Researcher: The target is a cupin type-2 domain-containing protein from leotiomyceta, possibly just one domain of it: MEIPTDQPTEVVVLPANYTSVNPPESFSDSRRGELTWHTLFSTPSTPTSDMSAGIAVCPPRTGRLHQHRHAQAEIYYILEGRGTVAVNGVEHPVEKGCAMFIPGDADHAVINDSEDELKWLYVFPTGAFTDVHYMFSHEAEKAS

The starting binder is a nanobody: EVQLVESGGGLVQAGGSLRLSCVASGIDVSTAIMAWYRQPPGNERDWVATIYRKQTMYADSVKGRFTVSRDNAKNTLYLQMNSLEPEDTATYYCWDFLRNIWGQGTLVTVSS

Computed backbone of the complex, before any changes:
């Protein structure tokens, strides 16, 4: 029996201290936002497929993920804090324990005006983050 | 303190073979998610292979020619490179996912 060589055959478990010991990622362009994140699972960084996921953190008062869209739908689960997620211009207050399904191609943004960090899990239905092409609203205006 | 030290690079003719080594300290290669990347001259780093426990993945460009493995007793990761082509010329880096730590790299030059 032949099995495709890229198909994962084992569970992948990250240690509990992963986000403490791994340096966070960030945008170099402040017009995209002010936040950091950690990749949990993404091909090829992890030997995984079909889904990718990460943890994002918006700092207190100033944290922003500016309005953007991508073809893939996305799930958010709020791990800590409170804030606002705007979807297609409609603001949705969120707090720890909230879950959101954000449809593909919907414009969305995250806003943290609170005094605490806003931290959330995000999940995409594709195995590699490189498959997700972010179109920030300021970038789309230039592309006309 | 985590350190990764690559070795085994050099000049080789097309069709030849090389085995790269990555000696790790401060991590346990038997349970780590680790990878090989390469940076061709004047280009960005490209992914080559990932290993975690029994699971391996390879870039399409190296499948069937390269094999990633490890020796847990020596805490060392290997990349066996066979049927080398000039396009494989690059600096090869070992990488640890958990701490995002890179080695200093080892140069592989494949002559035609």

How does it sit?

Modeller: All structures here are computed, and each effect on binding is a prediction, not a measurement. Numbering runs sequentially along each chain, without an antibody scheme. The binder's CDR2 lies against the target's N-terminal stretch and the loop around Pro44 to Pro47. CDR3 covers target Leu14, Pro15, Tyr18 and Val21, with backbone hydrogen bonds to Asn22. Framework Lys63 forms a salt bridge with target Asp6.

Researcher: What do p.Tyr52Glu in CDR2 and p.Leu98Ala in CDR3 do to the interaction?

Modeller: They are predicted to loosen it greatly. Binder Tyr52 rests on target Val12 and Pro47, and Leu98 on Pro15, Tyr18 and Val21, but the mutant has no reliable pose. Putting charge against one nonpolar patch or withdrawing bulk from the other could be responsible.

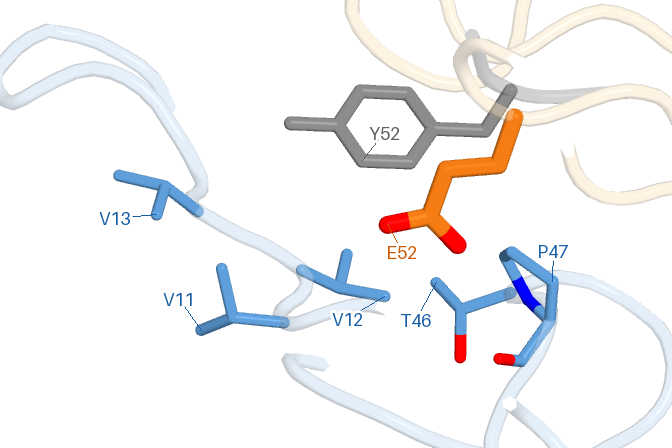
p.Tyr52Glu overlaid on the earlier pose near target Val12 and Pro47, with the old side chain gray, the new orange and target residues blue. Only one of the repeated predictions is pictured each time, with dashes for its possible hydrogen bonds; the text follows the consensus of the predictions, so the two can differ.

Researcher: Would p.Met57Phe with p.Phe97Ala bind any differently from the running best?

Modeller: Yes, far more weakly, by prediction. Binder Met57 in CDR2 touches target Pro44 and Pro47, while Phe97 in CDR3 spans Leu14, Tyr18, Ser45 and Thr46. No convincing complex remains. Alanine probably leaves a gap, though the two changes cannot be separated.

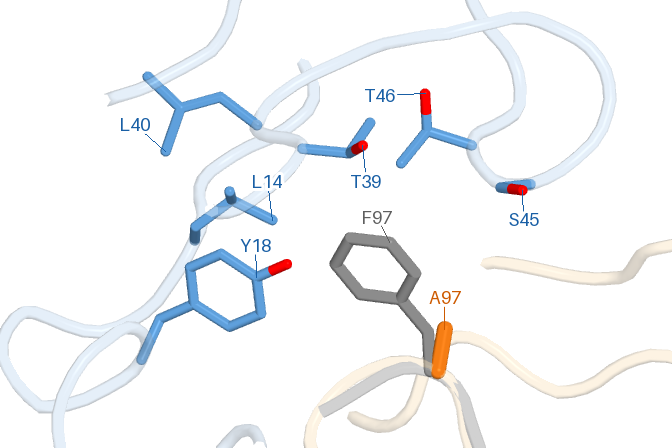
p.Phe97Ala overlaid on the earlier pose, among target Leu14, Tyr18, Ser45 and Thr46.

Researcher: Is p.Phe97Ile alone harmful or helpful to the complex?

Modeller: Very harmful in the model, which cannot place this mutant with confidence. Isoleucine is still hydrophobic, so the site seems to need the reach and flat shape of the ring.

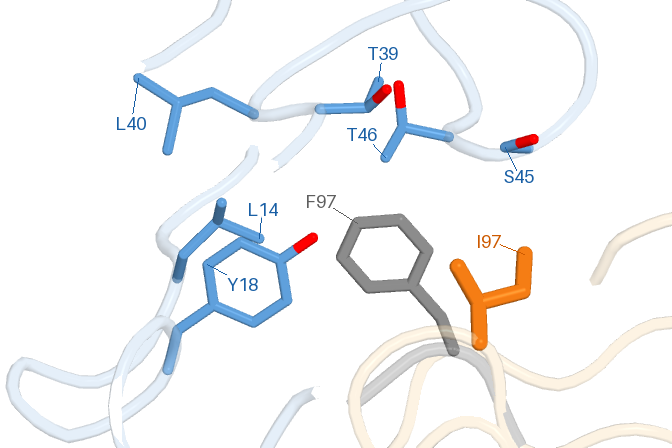
p.Phe97Ile overlaid on the earlier pose, among target Leu14, Tyr18, Ser45 and Thr46.

Researcher: Say what p.Gln55Tyr in CDR2 does to the interaction.

Modeller: The computed interaction loosens sharply. Binder Gln55 lies against target Pro8 and Pro47 and hydrogen-bonds to the backbone of Thr9, Glu10 and Pro47. Tyrosine yields no dependable pose, plausibly because a bulky ring cannot reproduce the amide's bonds.

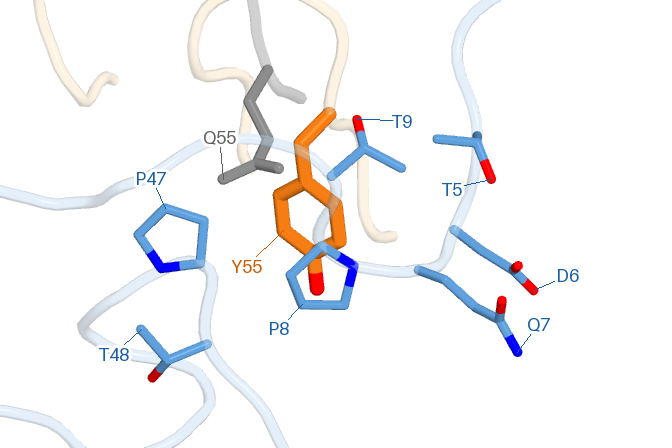
p.Gln55Tyr beside target Pro8, Thr9 and Pro47.

Researcher: Would p.Tyr52Leu with p.Arg99Met in CDR3 alter binding?

Modeller: Yes, the expected binding is much weaker. The binder gives up its ring on target Val12 and Pro47 and its arginine on Val21, and the pose becomes uncertain. Both replacements are hydrophobic, so that property alone seems insufficient.

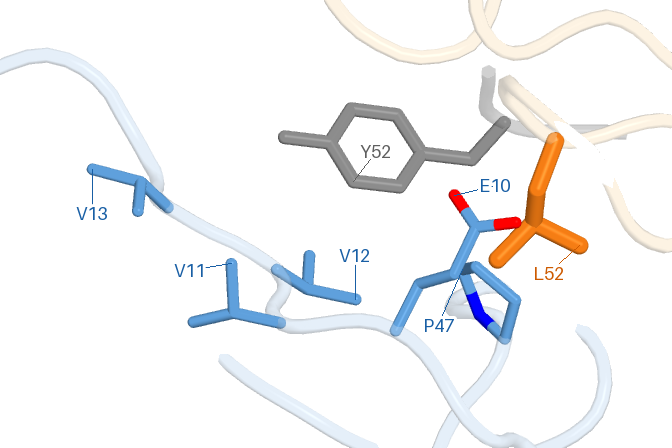
p.Tyr52Leu beside target Val12, Val13 and Pro47.

Researcher: Is p.Asn100Leu in CDR3 harmful or helpful?

Modeller: It is predicted to be harmful. Binder Asn100 only grazes target Asn22 and Pro23, whereas leucine packs against Asn22. Binder Trp47 gains contact with target Pro4, and Lys54 and Gln55 gain backbone hydrogen bonds to Glu10. However, binder Phe97 loses its bond to Asn22, and Leu98 leaves Tyr18 and Val21. That CDR3 grip apparently matters more.

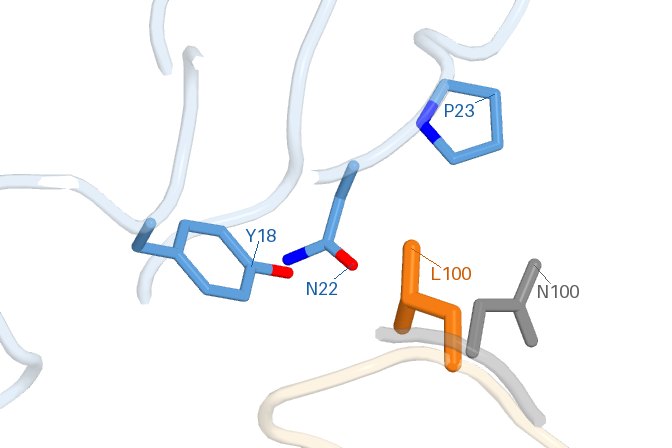
p.Asn100Leu beside target Tyr18, Asn22 and Pro23.

Researcher: What do p.Thr50His in CDR2 and p.Leu98Gln do to the interaction?

Modeller: They loosen it severely in the prediction. Binder Thr50 hydrogen-bonds to the backbone of target Pro44, and Leu98 covers the patch around Tyr18. The mutant finds no settled position. Histidine may crowd the loop, or glutamine may be too polar for the patch.

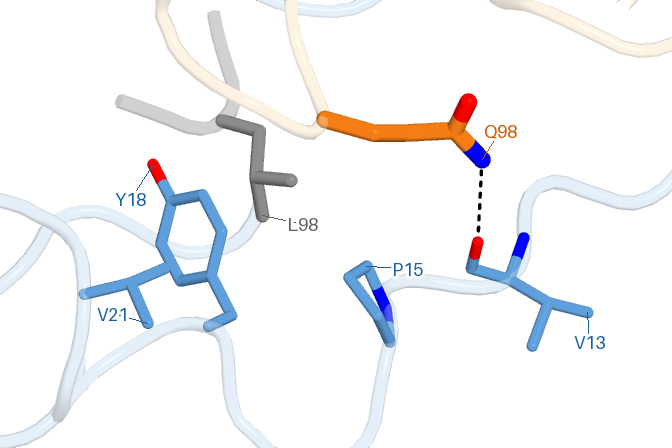
p.Leu98Gln beside target Pro15, Tyr18 and Val21.

Researcher: Would p.Ile33Glu in CDR1 with p.Asn100Tyr bind differently?

Modeller: Yes, modelled binding is far weaker, with no trustworthy pose. Binder Ile33 sits on target Thr46, where a carboxylate may be costly to bury. Tyrosine could also crowd target Asn22 and Pro23, so blame is unclear.

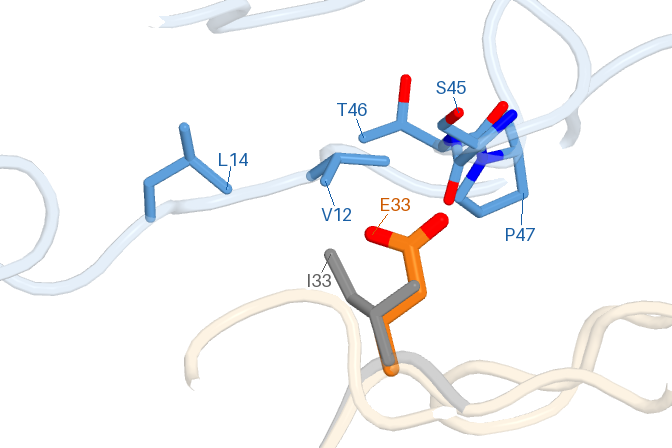
p.Ile33Glu overlaid on the earlier pose, near target Thr46 and Pro47.

Researcher: Is p.Ser30Asp in CDR1 harmful or helpful?

Modeller: Neither; it is predicted to be roughly neutral. Neither side chain keeps steady contact with the target, which probably explains it. The starting design remains the running best.

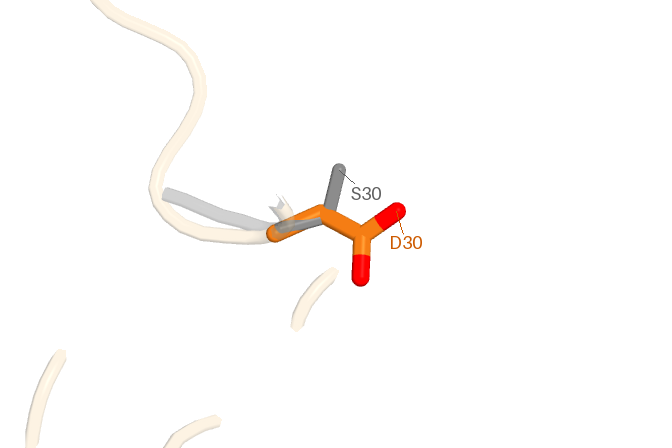
p.Ser30Asp, with no target residue close enough to draw.

Researcher: Say what p.Arg99Tyr does to the interaction.

Modeller: It tightens the predicted interaction, and this mutant becomes the running best. Both side chains contact target Val21, but an uncharged ring may suit valine better. Binder Tyr52 also gains a hydrogen bond to the backbone of target Val13, suggesting a small shift in seating.

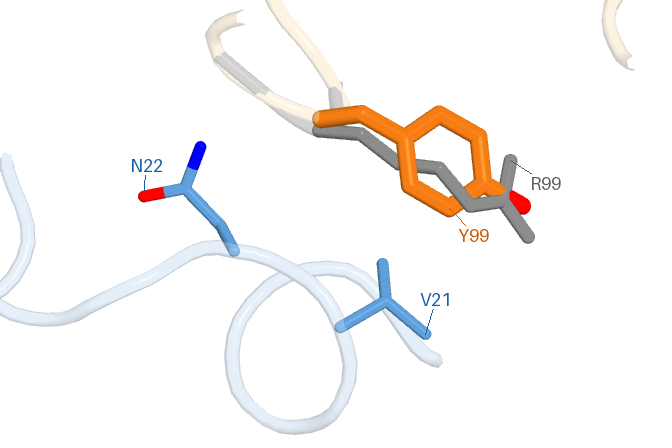
p.Arg99Tyr beside target Val21 and Asn22.

Researcher: Would adding p.Ile33Pro and p.Asn100Asp leave it binding differently?

Modeller: Yes, more strongly, by prediction, and both carry forward into the running best. Binder Pro33 keeps target Thr46 and adds Pro47, Asp100 settles against Pro23, and binder Thr31 now meets target Pro15. Proline's compact ring may fit the loop well, but this mutant cannot divide the credit.

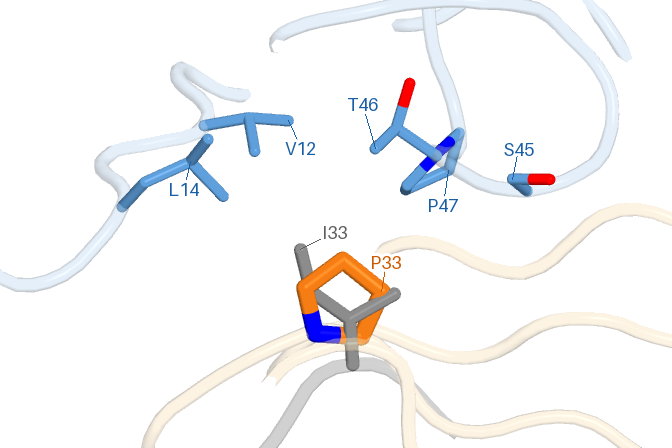
p.Ile33Pro beside target Thr46 and Pro47.

Researcher: Are p.Tyr52Leu and p.Phe97Asn together harmful or helpful?

Modeller: Very harmful to the modelled complex, which loses any clear pose. Leucine lacks binder Tyr52's ring and the hydroxyl that could bond to target Val13. Asparagine is small and polar for the site by target Leu14 and Tyr18. Either loss might suffice.

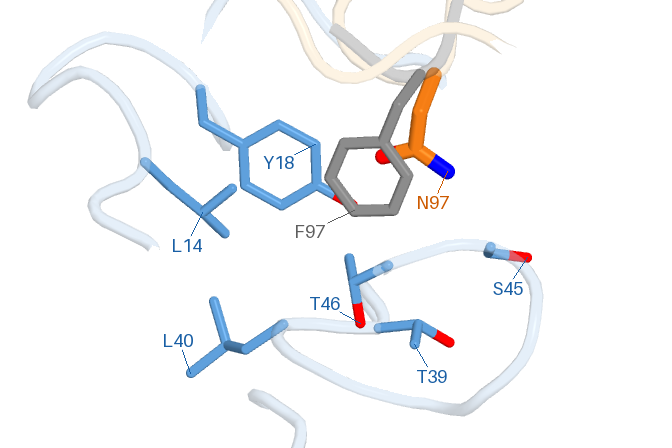
p.Phe97Asn overlaid on the earlier pose, among target Leu14, Tyr18, Ser45 and Thr46.

Researcher: What do p.Phe97Tyr and p.Tyr99Leu do to the interaction?

Modeller: They are expected to loosen it drastically, and the placement is unreliable. The added hydroxyl may not fit Phe97's site, or leucine may cover target Val21 less well. The pairing leaves open whether tyrosine alone is tolerated at binder position 97.

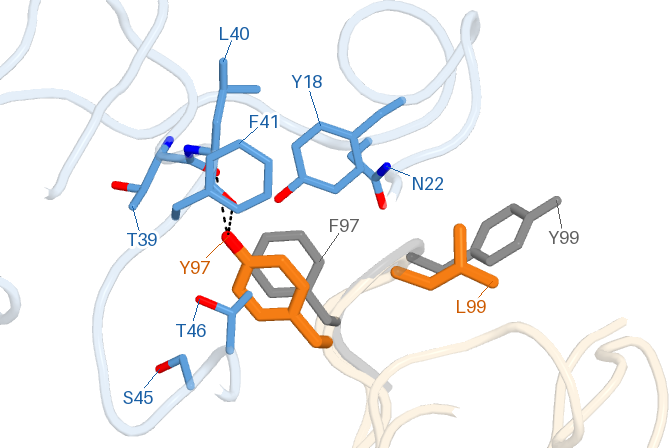
p.Phe97Tyr and p.Tyr99Leu, with target Tyr18, Asn22, Ser45 and Thr46.

Researcher: Would p.Asp100Asn, restoring the original residue, bind differently from the running best?

Modeller: Yes, predicted binding is far weaker, with no credible pose. So aspartate matters alongside binder Pro33, although asparagine serves alongside Ile33. Its contact with target Pro23 does not explain so large an effect.

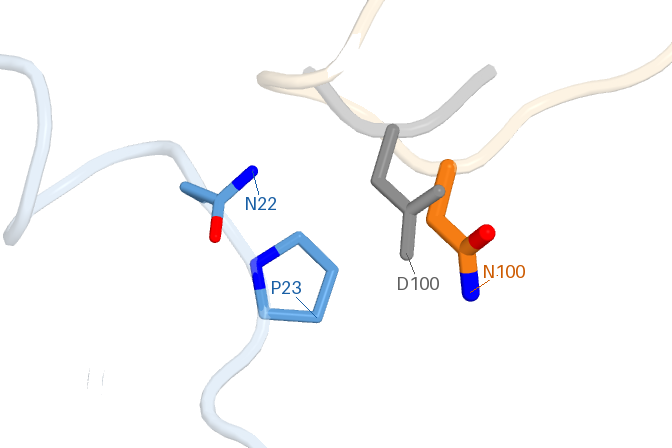
p.Asp100Asn overlaid on the earlier pose, near target Asn22 and Pro23.

Researcher: Is p.Asp100Glu harmful or helpful?

Modeller: The prediction is strongly harmful. Glutamate keeps target Pro23 and adds Asn22, but brings its charge close to target Glu25. Binder Thr31, Thr50 and Met57 lose contact with target Pro15, Pro47 and Thr43, respectively. The longer acid probably reaches into repulsion that aspartate avoids.

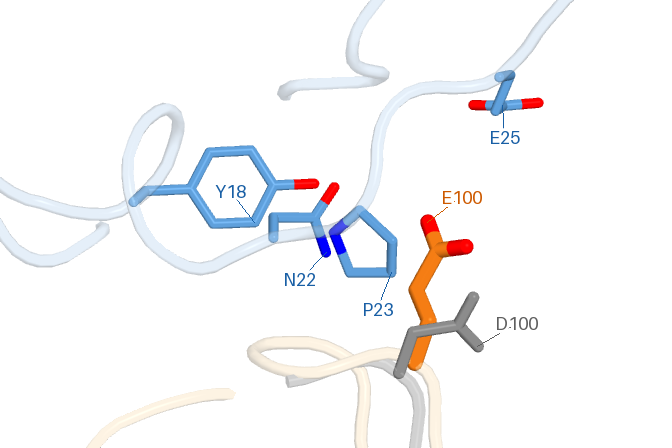
p.Asp100Glu beside target Asn22, Pro23 and Glu25.

Researcher: Which design is best overall?

Modeller: The one carrying p.Ile33Pro, p.Arg99Tyr and p.Asn100Asp. Its predicted binding is far better than the starting design's, with moderate confidence in the interface: EVQLVESGGGLVQAGGSLRLSCVASGIDVSTAPMAWYRQPPGNERDWVATIYRKQTMYADSVKGRFTVSRDNAKNTLYLQMNSLEPEDTATYYCWDFLYDIWGQGTLVTVSS

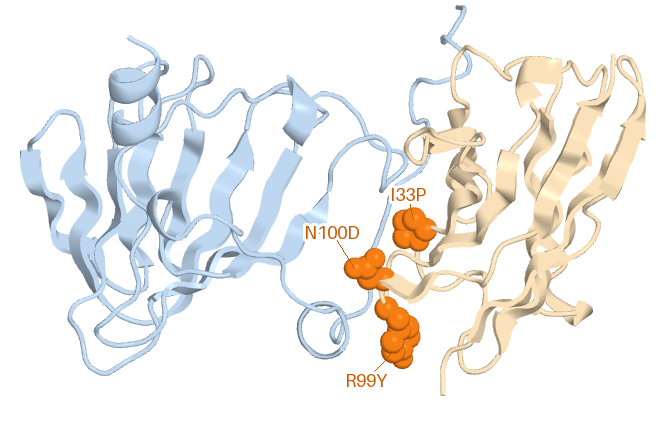
The final complex, with the target pale blue, the binder pale orange and side chains differing from the start as orange spheres.

Researcher: What does this target want from a binder?

Modeller: The predictions favor nonpolar packing secured by hydrogen bonds to and from backbone. The clearest cases are binder Phe97, between target Leu14, Tyr18 and the Ser45–Thr46 loop, and Gln55, whose amide suits the backbone near target Thr9. They also favor tyrosine at binder position 99 over target Val21, and Pro33 on the loop paired with the short acid Asp100 by target Pro23. Binder Thr50, Tyr52 and Leu98 look worth keeping, though they are changed only in pairs.

They argue against smaller side chains at binder position 97, a bulky ring at 55, glutamate at 100 near target Glu25, and extra contacts that cost CDR3 its hold on target Tyr18, Val21 and Asn22.